# Reading a Helical Binding Site One Mutant at a Time

The most distinctive residue of this site is a tyrosine on a target helix, an aromatic side chain that shares its surface with leucines and lysines. It belongs to UPF0122 protein KHZ95_06145, from Eubacteriales, and the binder examined here is a small helical protein of 64 residues. All structures and binding changes described below were computed; none was measured in a laboratory.

Target sequence: MDKIYHITLLLDFYGELLTEKQRSVMSSYYFDDYSLNEIAEEHSITRQAVQDMIKRTEKLLNQYEEKLMLVDKYLNRKNKVDMALNEIDALINEGNDKLLQVRSLVSGILD

Starting binder sequence: MEILRRIAFLIEKYIRGELTEEEAQDYLSDLIEYYKYLNGLSDEEARNVYAVFYIAIEEYKKSR

The predicted pose of the binder on its target:
Amino acid sequence: MDKIYHITLLLDFYGELLTEKQRSVMSSYYFDDYSLNEIAEEHSITRQAVQDMIKRTEKLLNQYEEKLMLVDKYLNRKNKVDMALNEIDALINEGNDKLLQVRSLVSGILD
Amino acid sequence: MEILRRIAFLIEKYIRGELTEEEAQDYLSDLIEYYKYLNGLSDEEARNVYAVFYIAIEEYKKSR
């Protein structure tokens, strides 16, 4: 799985547990696409300190995931729903229009 | 997740000085027992929520 995508999921699930500074730096870097130098200037710290904070915060997010597995549970649920939708879509493409409402129910599981 | 939001609230009160670490731990214990009862959490799941709280508190101590 793409590292950036995985980190953004970790931030979505665990971001509330981060300090305000950790959350600001991670959001600037991963969501707003700021460079390390731009973040360093904003927070009045060195580029290396920003890089260190990002790495430490990634480790912290992984520690939370090791305990709670929220991202893993979400990805497993998403995979099962996607597999079910593929089978349903194949049957709909064969002309079984009765499955349109079933498809809507299954896709709604991820909402 | 609702329990994570409530944990974050306890941490926030602790960093503002409204609770001692011990008071926050007591509130966390009550919160986890409540959610364990309502949601059927296992003992292992409850211990993991405690572990998350401790990890988060230690990070706040380091960032002071």

The tyrosine is Tyr64 of the target. Near it in sequence are target Leu60, Gln63, Lys67 and Leu68, while Arg56 offers a positive charge. The site also includes target Phe13, Tyr14, Glu16 and Leu17, followed by the loop residues Leu18 and Thr19.

The starting binder met this surface with helix 1 and helix 3. On helix 1, Leu4 packed on target Tyr14 and Leu68, and Ile7 on Leu17. On helix 3, the side chain of Asn48 hydrogen-bonded to the backbone of target Lys67, Val52, Ile55 and Ala56 packed on Tyr64, Glu59 formed a salt bridge with Arg56, and the side chain of Tyr60 hydrogen-bonded to the backbone of Leu18. This binder was the first parent.

## Lysine 61 to isoleucine and serine 63 to glutamate

The Lys61Ile, Ser63Glu mutant of the binder was predicted to gain affinity, and it became the parent. Both positions lie on helix 3. Residue 61 had no steady target contact before or after. Ser63 had only grazed target Thr19, whereas Glu63 packed on it. On helix 1, binder Arg5 gained a salt bridge with target Glu16. The longer side chain at 63 probably helped by reaching Thr19, though the two mutations were not separated.

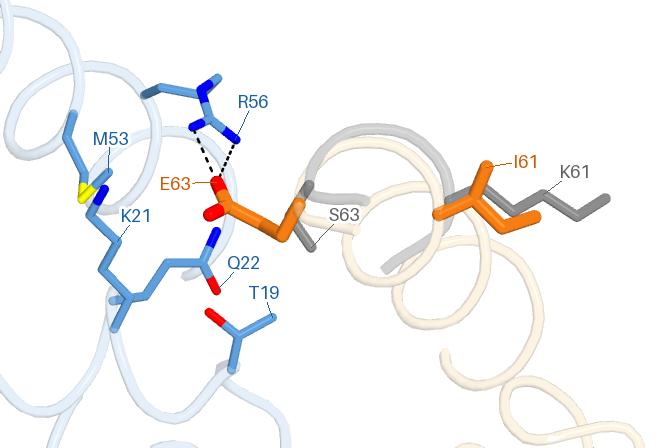
Serine 63 to glutamate and lysine 61 to isoleucine on the binder, with the old side chains in gray, the new ones in orange, and target residues including Thr19 and Arg56 in blue. The close-ups each come from a single predicted structure, whose polar contacts are dashed; the text follows the consensus of the predictions, so the two can differ.

## Isoleucine 55 to leucine and tyrosine 60 to lysine

With both helix 3 mutations in place, the mutant's engagement with the target likely faded, and the parent was kept. Leu55 still packed on target Tyr64 and added Leu60 and Gln63. Lys60 kept a side-chain hydrogen bond to the backbone of target Leu18 but no longer packed on that leucine. Binder Ile7 also lost its contact with target Leu17. A plausible reason is that lysine replaced an aromatic ring with a flexible charged chain, leaving less packing at the loop.

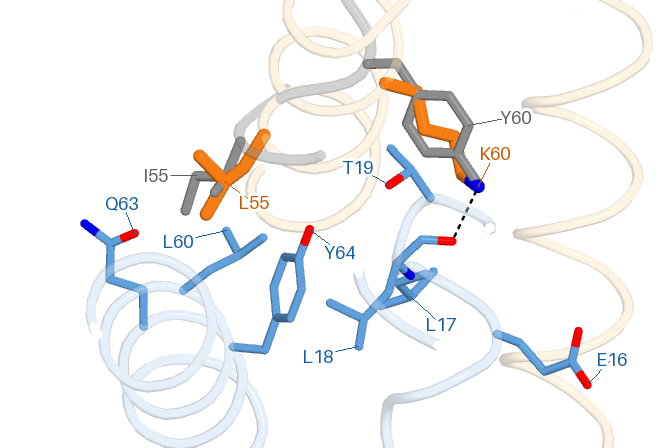
Tyrosine 60 to lysine and isoleucine 55 to leucine on the binder, near target Leu18, Thr19 and Tyr64.

## Methionine 1 to serine and isoleucine 55 to leucine

In silico, combining Met1Ser with Ile55Leu should lower affinity for the target, so the parent stayed in place. Met1, in the loop before helix 1, had packed on target Leu70; Ser1 made only glancing contact with target Phe13 and Glu16. Leu55 packed on target Tyr64 just as Ile55 had. The loss of a greasy side chain beside Leu70 may account for the decline, since the contact at 55 was unchanged.

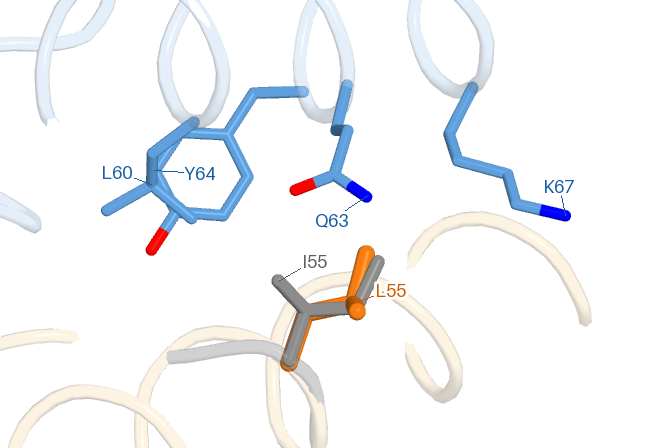
Isoleucine 55 to leucine on the binder, near target Tyr64, Leu60 and Lys67.

## Arginine 5 to tyrosine and tyrosine 60 to lysine

The predicted effect of Arg5Tyr with Tyr60Lys on binding was detrimental, and the parent was retained. On helix 1, Arg5 had both packed on target Glu16 and formed a salt bridge with it. Tyr5 kept the packing but, being uncharged, could not keep the salt bridge. On helix 3, Lys60 again held its hydrogen bond to the Leu18 backbone while losing its packing on Leu18. The missing charge pair at Glu16 probably contributed, but its share cannot be told from that of residue 60.

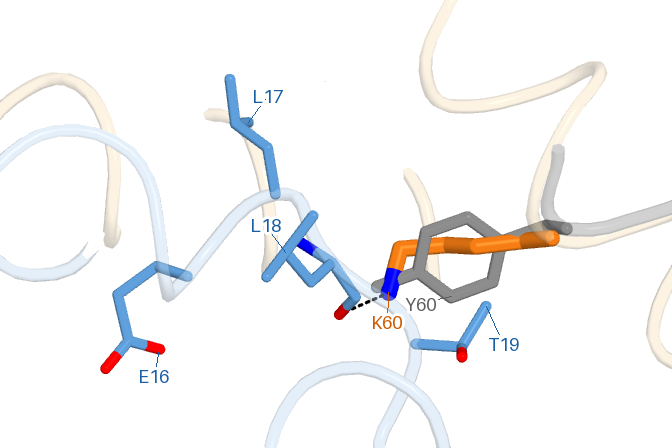
Tyrosine 60 to lysine on the binder, near target Leu17, Leu18 and Thr19.

## Valine 52 to phenylalanine and alanine 56 to leucine

The Val52Phe, Ala56Leu mutant of the binder was predicted to lose a great deal of affinity, and the parent was unchanged. In the parent, Val52 packed on target Tyr64, Lys67 and Leu68, and Ala56 on Tyr64. Both replacements are larger. The model could not place the mutant reliably, so no new contacts can be described. Too much bulk on this face of helix 3 is a reasonable suspicion, but no more than that.

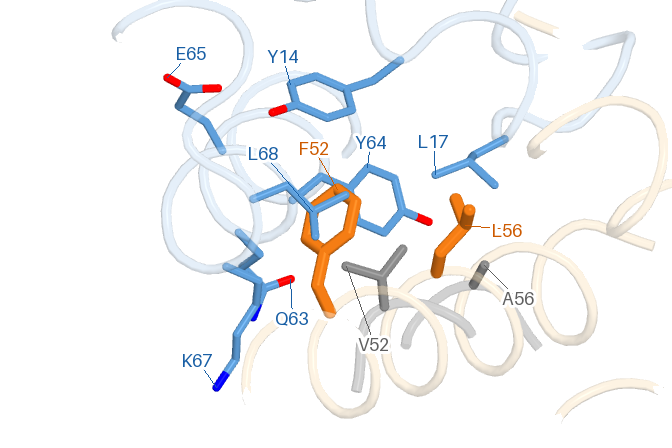
Valine 52 to phenylalanine and alanine 56 to leucine on the binder, with the mutant laid onto the earlier design's pose near target Tyr64, Lys67 and Leu68.

## Asparagine 48 to methionine and glutamate 63 to arginine

For this pair on helix 3, engagement with the target likely faded sharply, and the parent stood. Asn48 had used its side chain to hydrogen-bond to the backbone of target Lys67, and had packed on that residue too. Glu63 had packed on target Thr19. The mutant's position on the target was left uncertain, so its own contacts are unknown. Methionine's side chain is a poor substitute for asparagine's in hydrogen bonding, which may be part of the explanation.

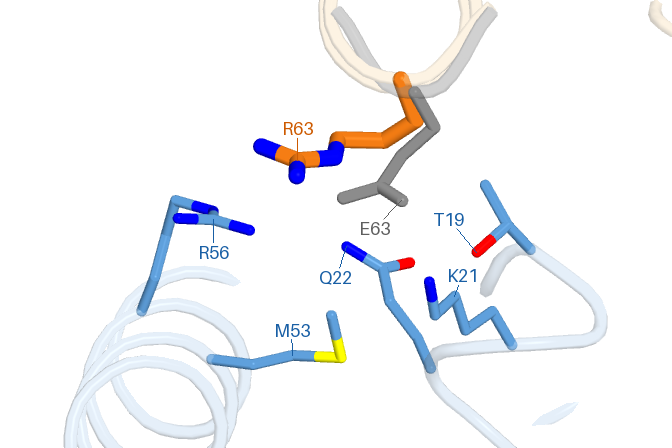
Glutamate 63 to arginine on the binder, near target Thr19, Lys21 and Arg56.

## Valine 52 to alanine and tyrosine 60 to phenylalanine

In silico, Val52Ala with Tyr60Phe should lower affinity for the target; the parent was not replaced. Ala52 touched only target Leu68, where Val52 had also covered Tyr64 and Lys67. Phe60 still packed on Leu18 and Thr19 and added Leu17, but it lacks tyrosine's hydroxyl, and the hydrogen bond to the Leu18 backbone was gone. Reduced side-chain size at 52 and lost polarity at 60 both fit the decline, and this mutant cannot rank them.

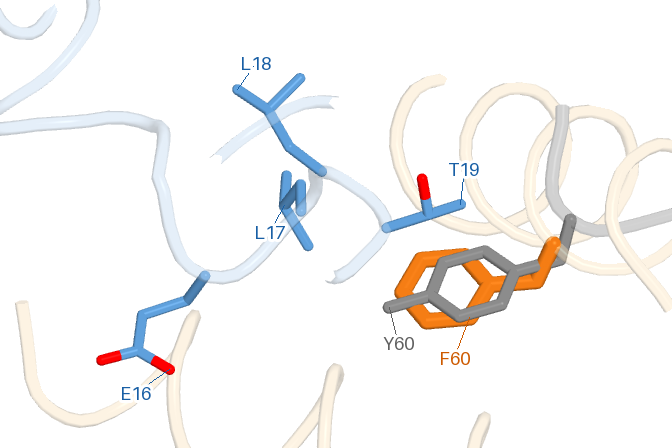
Tyrosine 60 to phenylalanine on the binder, near target Leu17, Leu18 and Thr19.

## Alanine 51 to serine and glutamate 59 to lysine

The predicted effect of Ala51Ser with Glu59Lys on binding was strongly detrimental, and the parent was kept. Ser51 packed on target Lys67 much as Ala51 had. At 59, the salt bridge with target Arg56 disappeared, though Lys59 still packed on target Leu60. Tyr60, next along the binder, also lost its hydrogen bond to and packing on Leu18. Placing a positive side chain where a negative one had faced Arg56 is the likeliest reason.

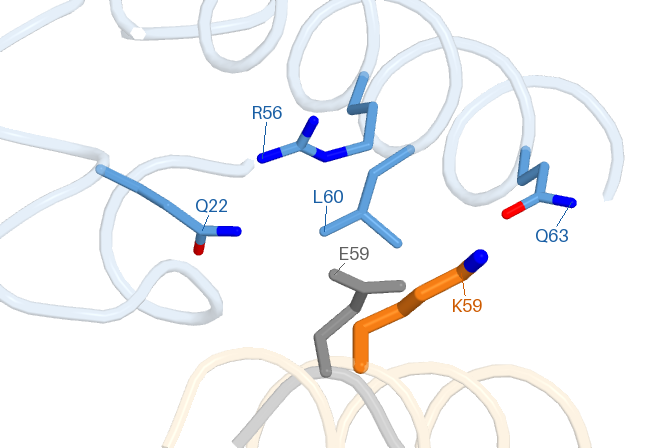
Glutamate 59 to lysine on the binder, near target Arg56, Leu60 and Gln22.

## Methionine 1 to tryptophan and glutamate 63 to tryptophan

With two tryptophans introduced, the mutant of the binder was predicted to lose affinity, and the parent remained. Trp1 kept the packing on target Leu70 and added Leu68. Trp63 packed on target Arg56 but gave up Thr19, and binder Ile7 lost its contact with target Leu17. The new aromatic contacts evidently did not compensate in the model; the loss of Glu63's contact with Thr19 may have mattered.

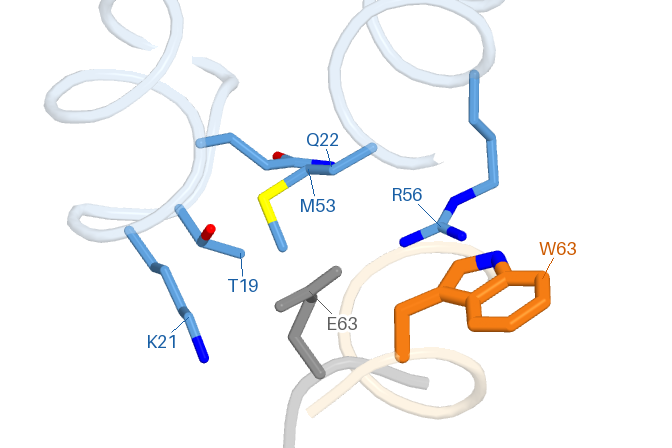
Glutamate 63 to tryptophan on the binder, near target Thr19 and Arg56.

## Asparagine 48 to tryptophan and alanine 56 to methionine

This mutant's engagement with the target likely faded sharply, and the parent held its place. Asn48 again stood to lose its side-chain hydrogen bond to the Lys67 backbone, and Ala56 its small packing contact with target Tyr64. No dependable arrangement emerged for the mutant, so the fate of either contact could not be read. Both new side chains are much larger than the old, and crowding is a possible cause.

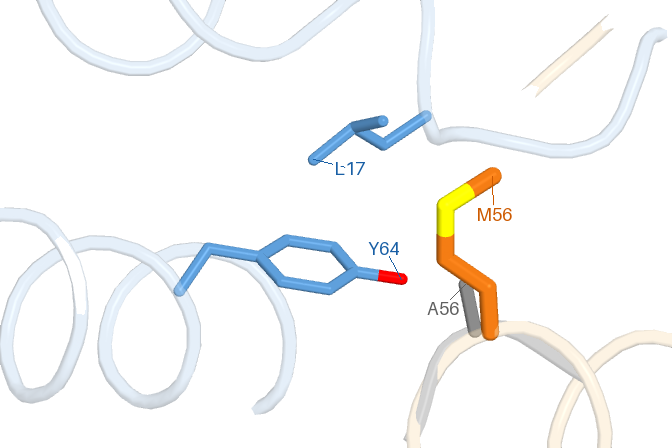
Alanine 56 to methionine on the binder, near target Leu17 and Tyr64.

## Phenylalanine 9 to glutamine and alanine 51 to glutamate

In silico, Phe9Gln with Ala51Glu should raise affinity for the target, and this mutant became the new parent. Residue 9, on helix 1, had no steady target contact in either form. Residue 51, on helix 3, had packed on target Lys67 as alanine; as glutamate it kept that packing and added a salt bridge. Opposite charges meeting at Lys67 probably explain the gain, although a contribution from residue 9 was not excluded.

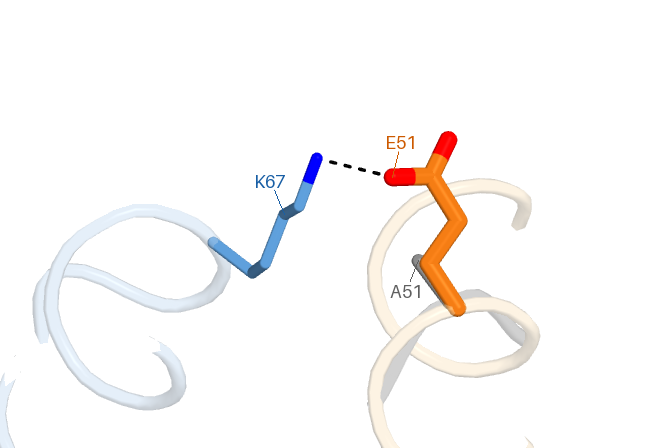
Alanine 51 to glutamate on the binder, near target Lys67.

## Leucine 4 to lysine and alanine 8 to glycine

The predicted effect of Leu4Lys with Ala8Gly on binding was strongly detrimental, and the parent carried on. Both residues lie on helix 1. Leu4 had packed on target Tyr14 and Leu17, while Ala8 had only lightly met Glu16 and Leu17. The model gave no trustworthy placement for the mutant. A charged lysine is ill suited to a position that had packed against an aromatic ring and a leucine, which may be the main problem.

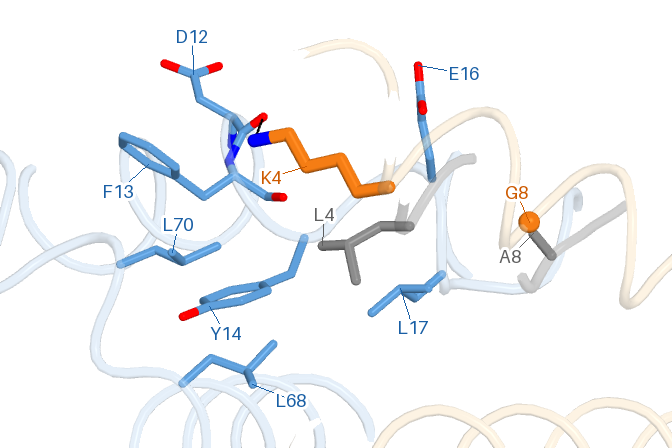
Leucine 4 to lysine and alanine 8 to glycine on the binder, near target Tyr14, Leu17 and Leu68.

## Glutamate 59 to tryptophan and glutamate 63 to tyrosine

The mutant carrying these two aromatic residues was predicted to lose affinity, so the parent was unaltered. In the parent, Glu59 formed a salt bridge with target Arg56, hydrogen-bonded to Gln22 and packed on Leu60. Trp59 packed on Arg56 and Leu60 and hydrogen-bonded to Gln63, but had no charge to pair with the arginine. Tyr63 also packed on Arg56, abandoning Thr19. The loss of negative charge near Arg56 probably outweighed the added aromatic surface.

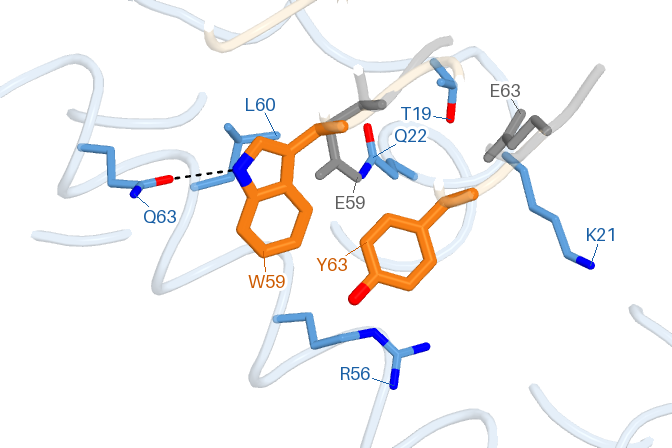
Glutamate 59 to tryptophan and glutamate 63 to tyrosine on the binder, near target Arg56, Leu60 and Thr19.

## Isoleucine 7 to methionine and isoleucine 32 to leucine

For Ile7Met with Ile32Leu, engagement with the target likely faded, and the parent was retained. Met7, on helix 1, packed on target Leu17 as Ile7 had. Residue 32, on helix 2, had no steady target contact in either form. The one listed change was that binder Ala56 lost its packing on target Tyr64. These contacts do not adequately explain the decline.

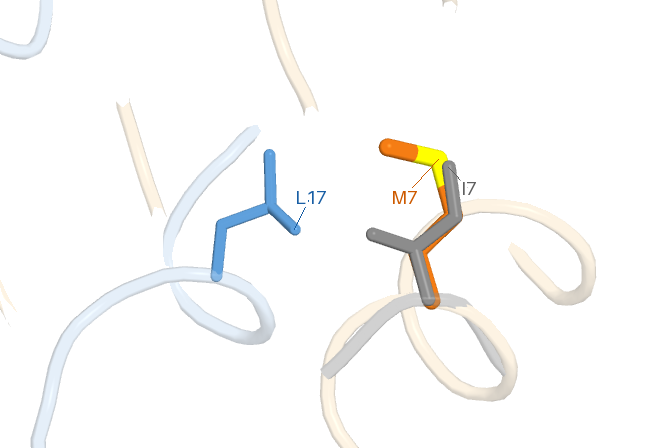
Isoleucine 7 to methionine on the binder, near target Leu17.

## Alanine 56 to phenylalanine and tyrosine 60 to glutamate

In silico, Ala56Phe with Tyr60Glu should markedly lower affinity for the target, and the parent stayed. Phe56 left Tyr64 and packed on target Leu17 and Leu18. Glu60 still packed on Thr19 but lost the side-chain hydrogen bonds that Tyr60 had made to the backbone of Leu17 and Leu18. On helix 1, Leu4 lost both Tyr14 and Leu17, and Ile7 lost Leu17. The new ring at 56 apparently could not make up for so much lost packing.

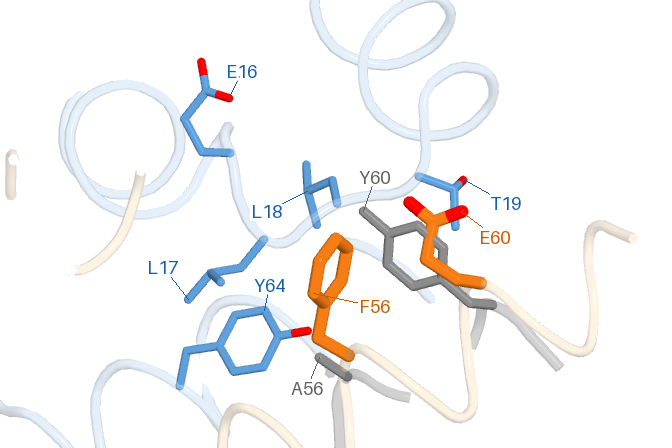
Tyrosine 60 to glutamate and alanine 56 to phenylalanine on the binder, near target Leu17, Leu18 and Tyr64.

## Isoleucine 11 to arginine and tyrosine 60 to lysine

The predicted effect of Ile11Arg with Tyr60Lys on binding was strongly detrimental, and the parent was kept. Residue 11, on helix 1, had lacked a steady target contact; Arg11 gained a side-chain hydrogen bond to the backbone of target Leu17. Lys60, however, made only marginal contact with Thr19 and lost the backbone hydrogen bonds of Tyr60. Binder Glu51 also stopped packing on target Lys67. One new polar contact probably could not offset these losses.

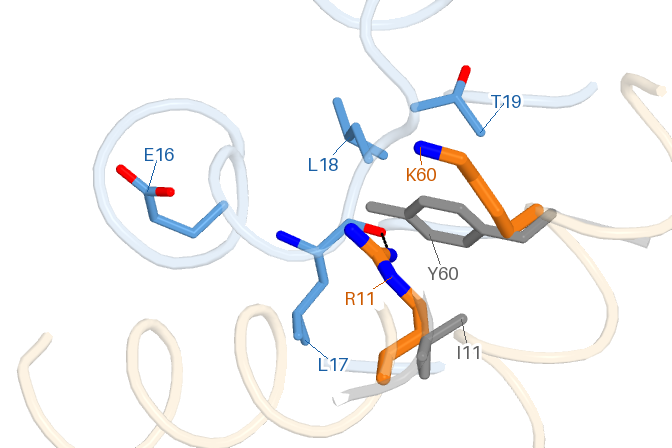
Tyrosine 60 to lysine and isoleucine 11 to arginine on the binder, near target Leu17, Leu18 and Thr19.

## Valine 49 to serine and glutamate 59 to arginine

The Val49Ser, Glu59Arg mutant of the binder was predicted to lose much of its affinity, leaving the parent as it was. Val49 had made only slight contact with target Leu68. Glu59 had contributed its salt bridge with Arg56, its hydrogen bond to Gln22 and its packing on Leu60. The mutant could not be positioned with confidence. Even so, reversing the charge opposite Arg56 offers a likely reason, since arginine there would be expected to repel rather than attract.

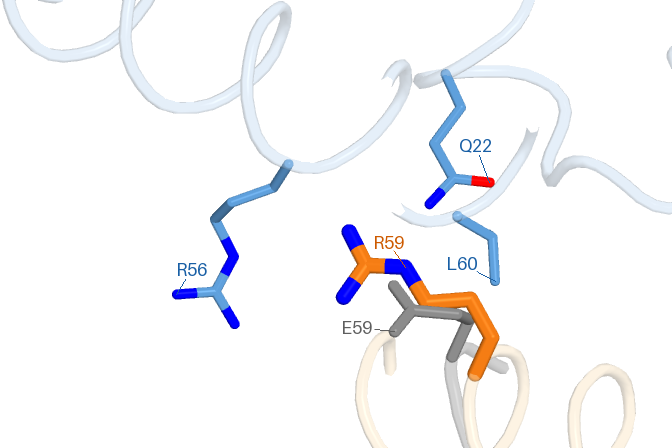
Glutamate 59 to arginine on the binder, near target Arg56, Leu60 and Gln22.

## Asparagine 48 to tryptophan and alanine 56 to isoleucine

With this pair, engagement with the target likely faded sharply, and the parent was not displaced. The parent's Asn48 hydrogen-bonded to the Lys67 backbone through its side chain, and Ala56 packed on target Tyr64. As the mutant's pose was unresolved, its replacement contacts are unknown. Tryptophan is far bulkier than asparagine and cannot reproduce its amide chemistry, which plausibly hurt, but isoleucine at 56 was never tested apart from it.

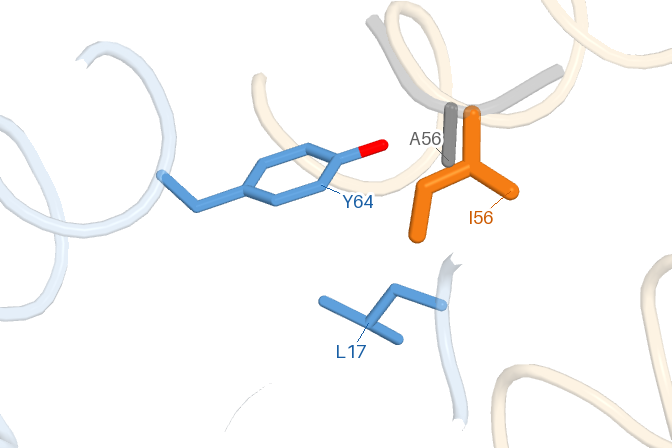
Alanine 56 to isoleucine on the binder, near target Leu17 and Tyr64.

## Isoleucine 7 to methionine and isoleucine 55 to leucine

In silico, Ile7Met with Ile55Leu should raise affinity for the target, and the mutant became the parent. Met7 kept its packing on target Leu17, and Leu55 kept its packing on Tyr64. Binder Ala8 gained a contact with Leu17, while Ala56 lost its contact with Tyr64. Each mutation had appeared earlier with a different partner in a mutant predicted to be weaker, so the gain cannot be assigned to either alone. The contacts offer only a partial explanation.

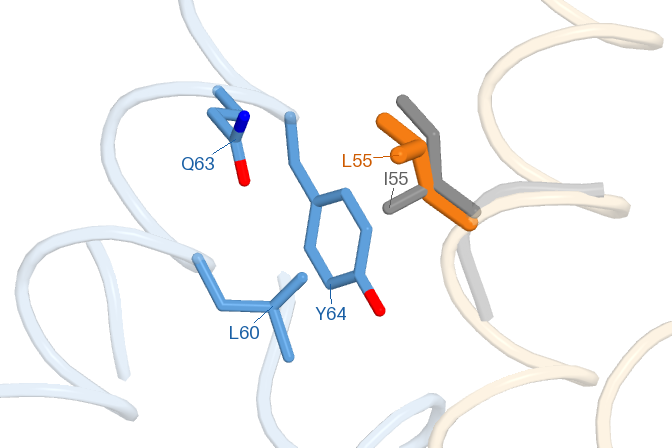
Isoleucine 55 to leucine on the binder, near target Tyr64, Leu60 and Gln63.

## The best design and what the site wants

This last parent was the best design overall, with a large predicted improvement over the starting binder. It carried Met7, Gln9, Glu51, Leu55, Ile61 and Glu63.

Final binder sequence: MEILRRMAQLIEKYIRGELTEEEAQDYLSDLIEYYKYLNGLSDEEARNVYEVFYLAIEEYIKER

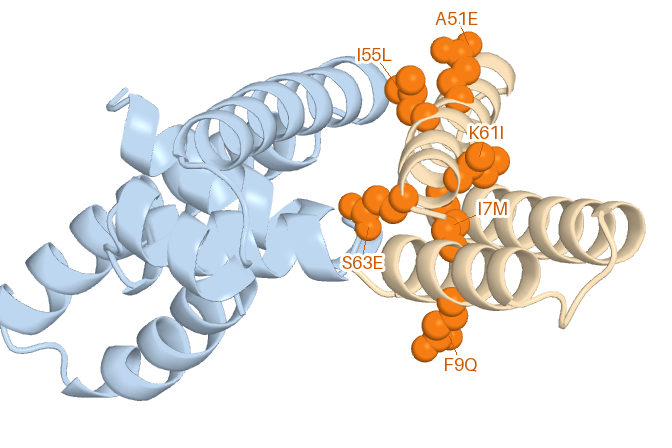
The whole final complex, with the target in pale blue, the binder in pale orange, and the side chains that differ from the start shown as orange spheres.

The predictions favor a binder that matches charge at the edges it can reach and keeps its packing residues modest in size. Glutamate suits position 59, facing target Arg56: lysine, tryptophan and arginine all appeared in weaker mutants. Glutamate at 51 pairs with target Lys67, and arginine at 5 pairs with target Glu16. At 63, glutamate contacts Thr19, and arginine, tryptophan and tyrosine did not improve on it in their pairings.

Two positions seem to need side chains that both pack and hydrogen-bond. Asparagine at 48 reaches the backbone of Lys67; methionine and tryptophan there accompanied large predicted losses. Tyrosine at 60 packs on Leu18 and Thr19 and bonds to the backbone of Leu17 and Leu18. Lysine, phenylalanine and glutamate each gave up part of that role.

The remaining contacts call for nonpolar side chains. Leucine at 4 serves Tyr14 and Leu17, methionine at 1 serves Leu70, and valine at 52 spans Tyr64, Lys67 and Leu68, with alanine and phenylalanine both found in weaker mutants. Alanine at 56 is best left small, as leucine, methionine, phenylalanine and isoleucine all came with large predicted losses. Methionine at 7 and leucine at 55 are favored together, in this background.

The changes to avoid are positive charge facing Arg56, charge in place of Leu4, and bulk at 48 or 56. Because every mutant carried two mutations, these lessons about single positions remain inferences, and whether the final design binds at all is still unknown.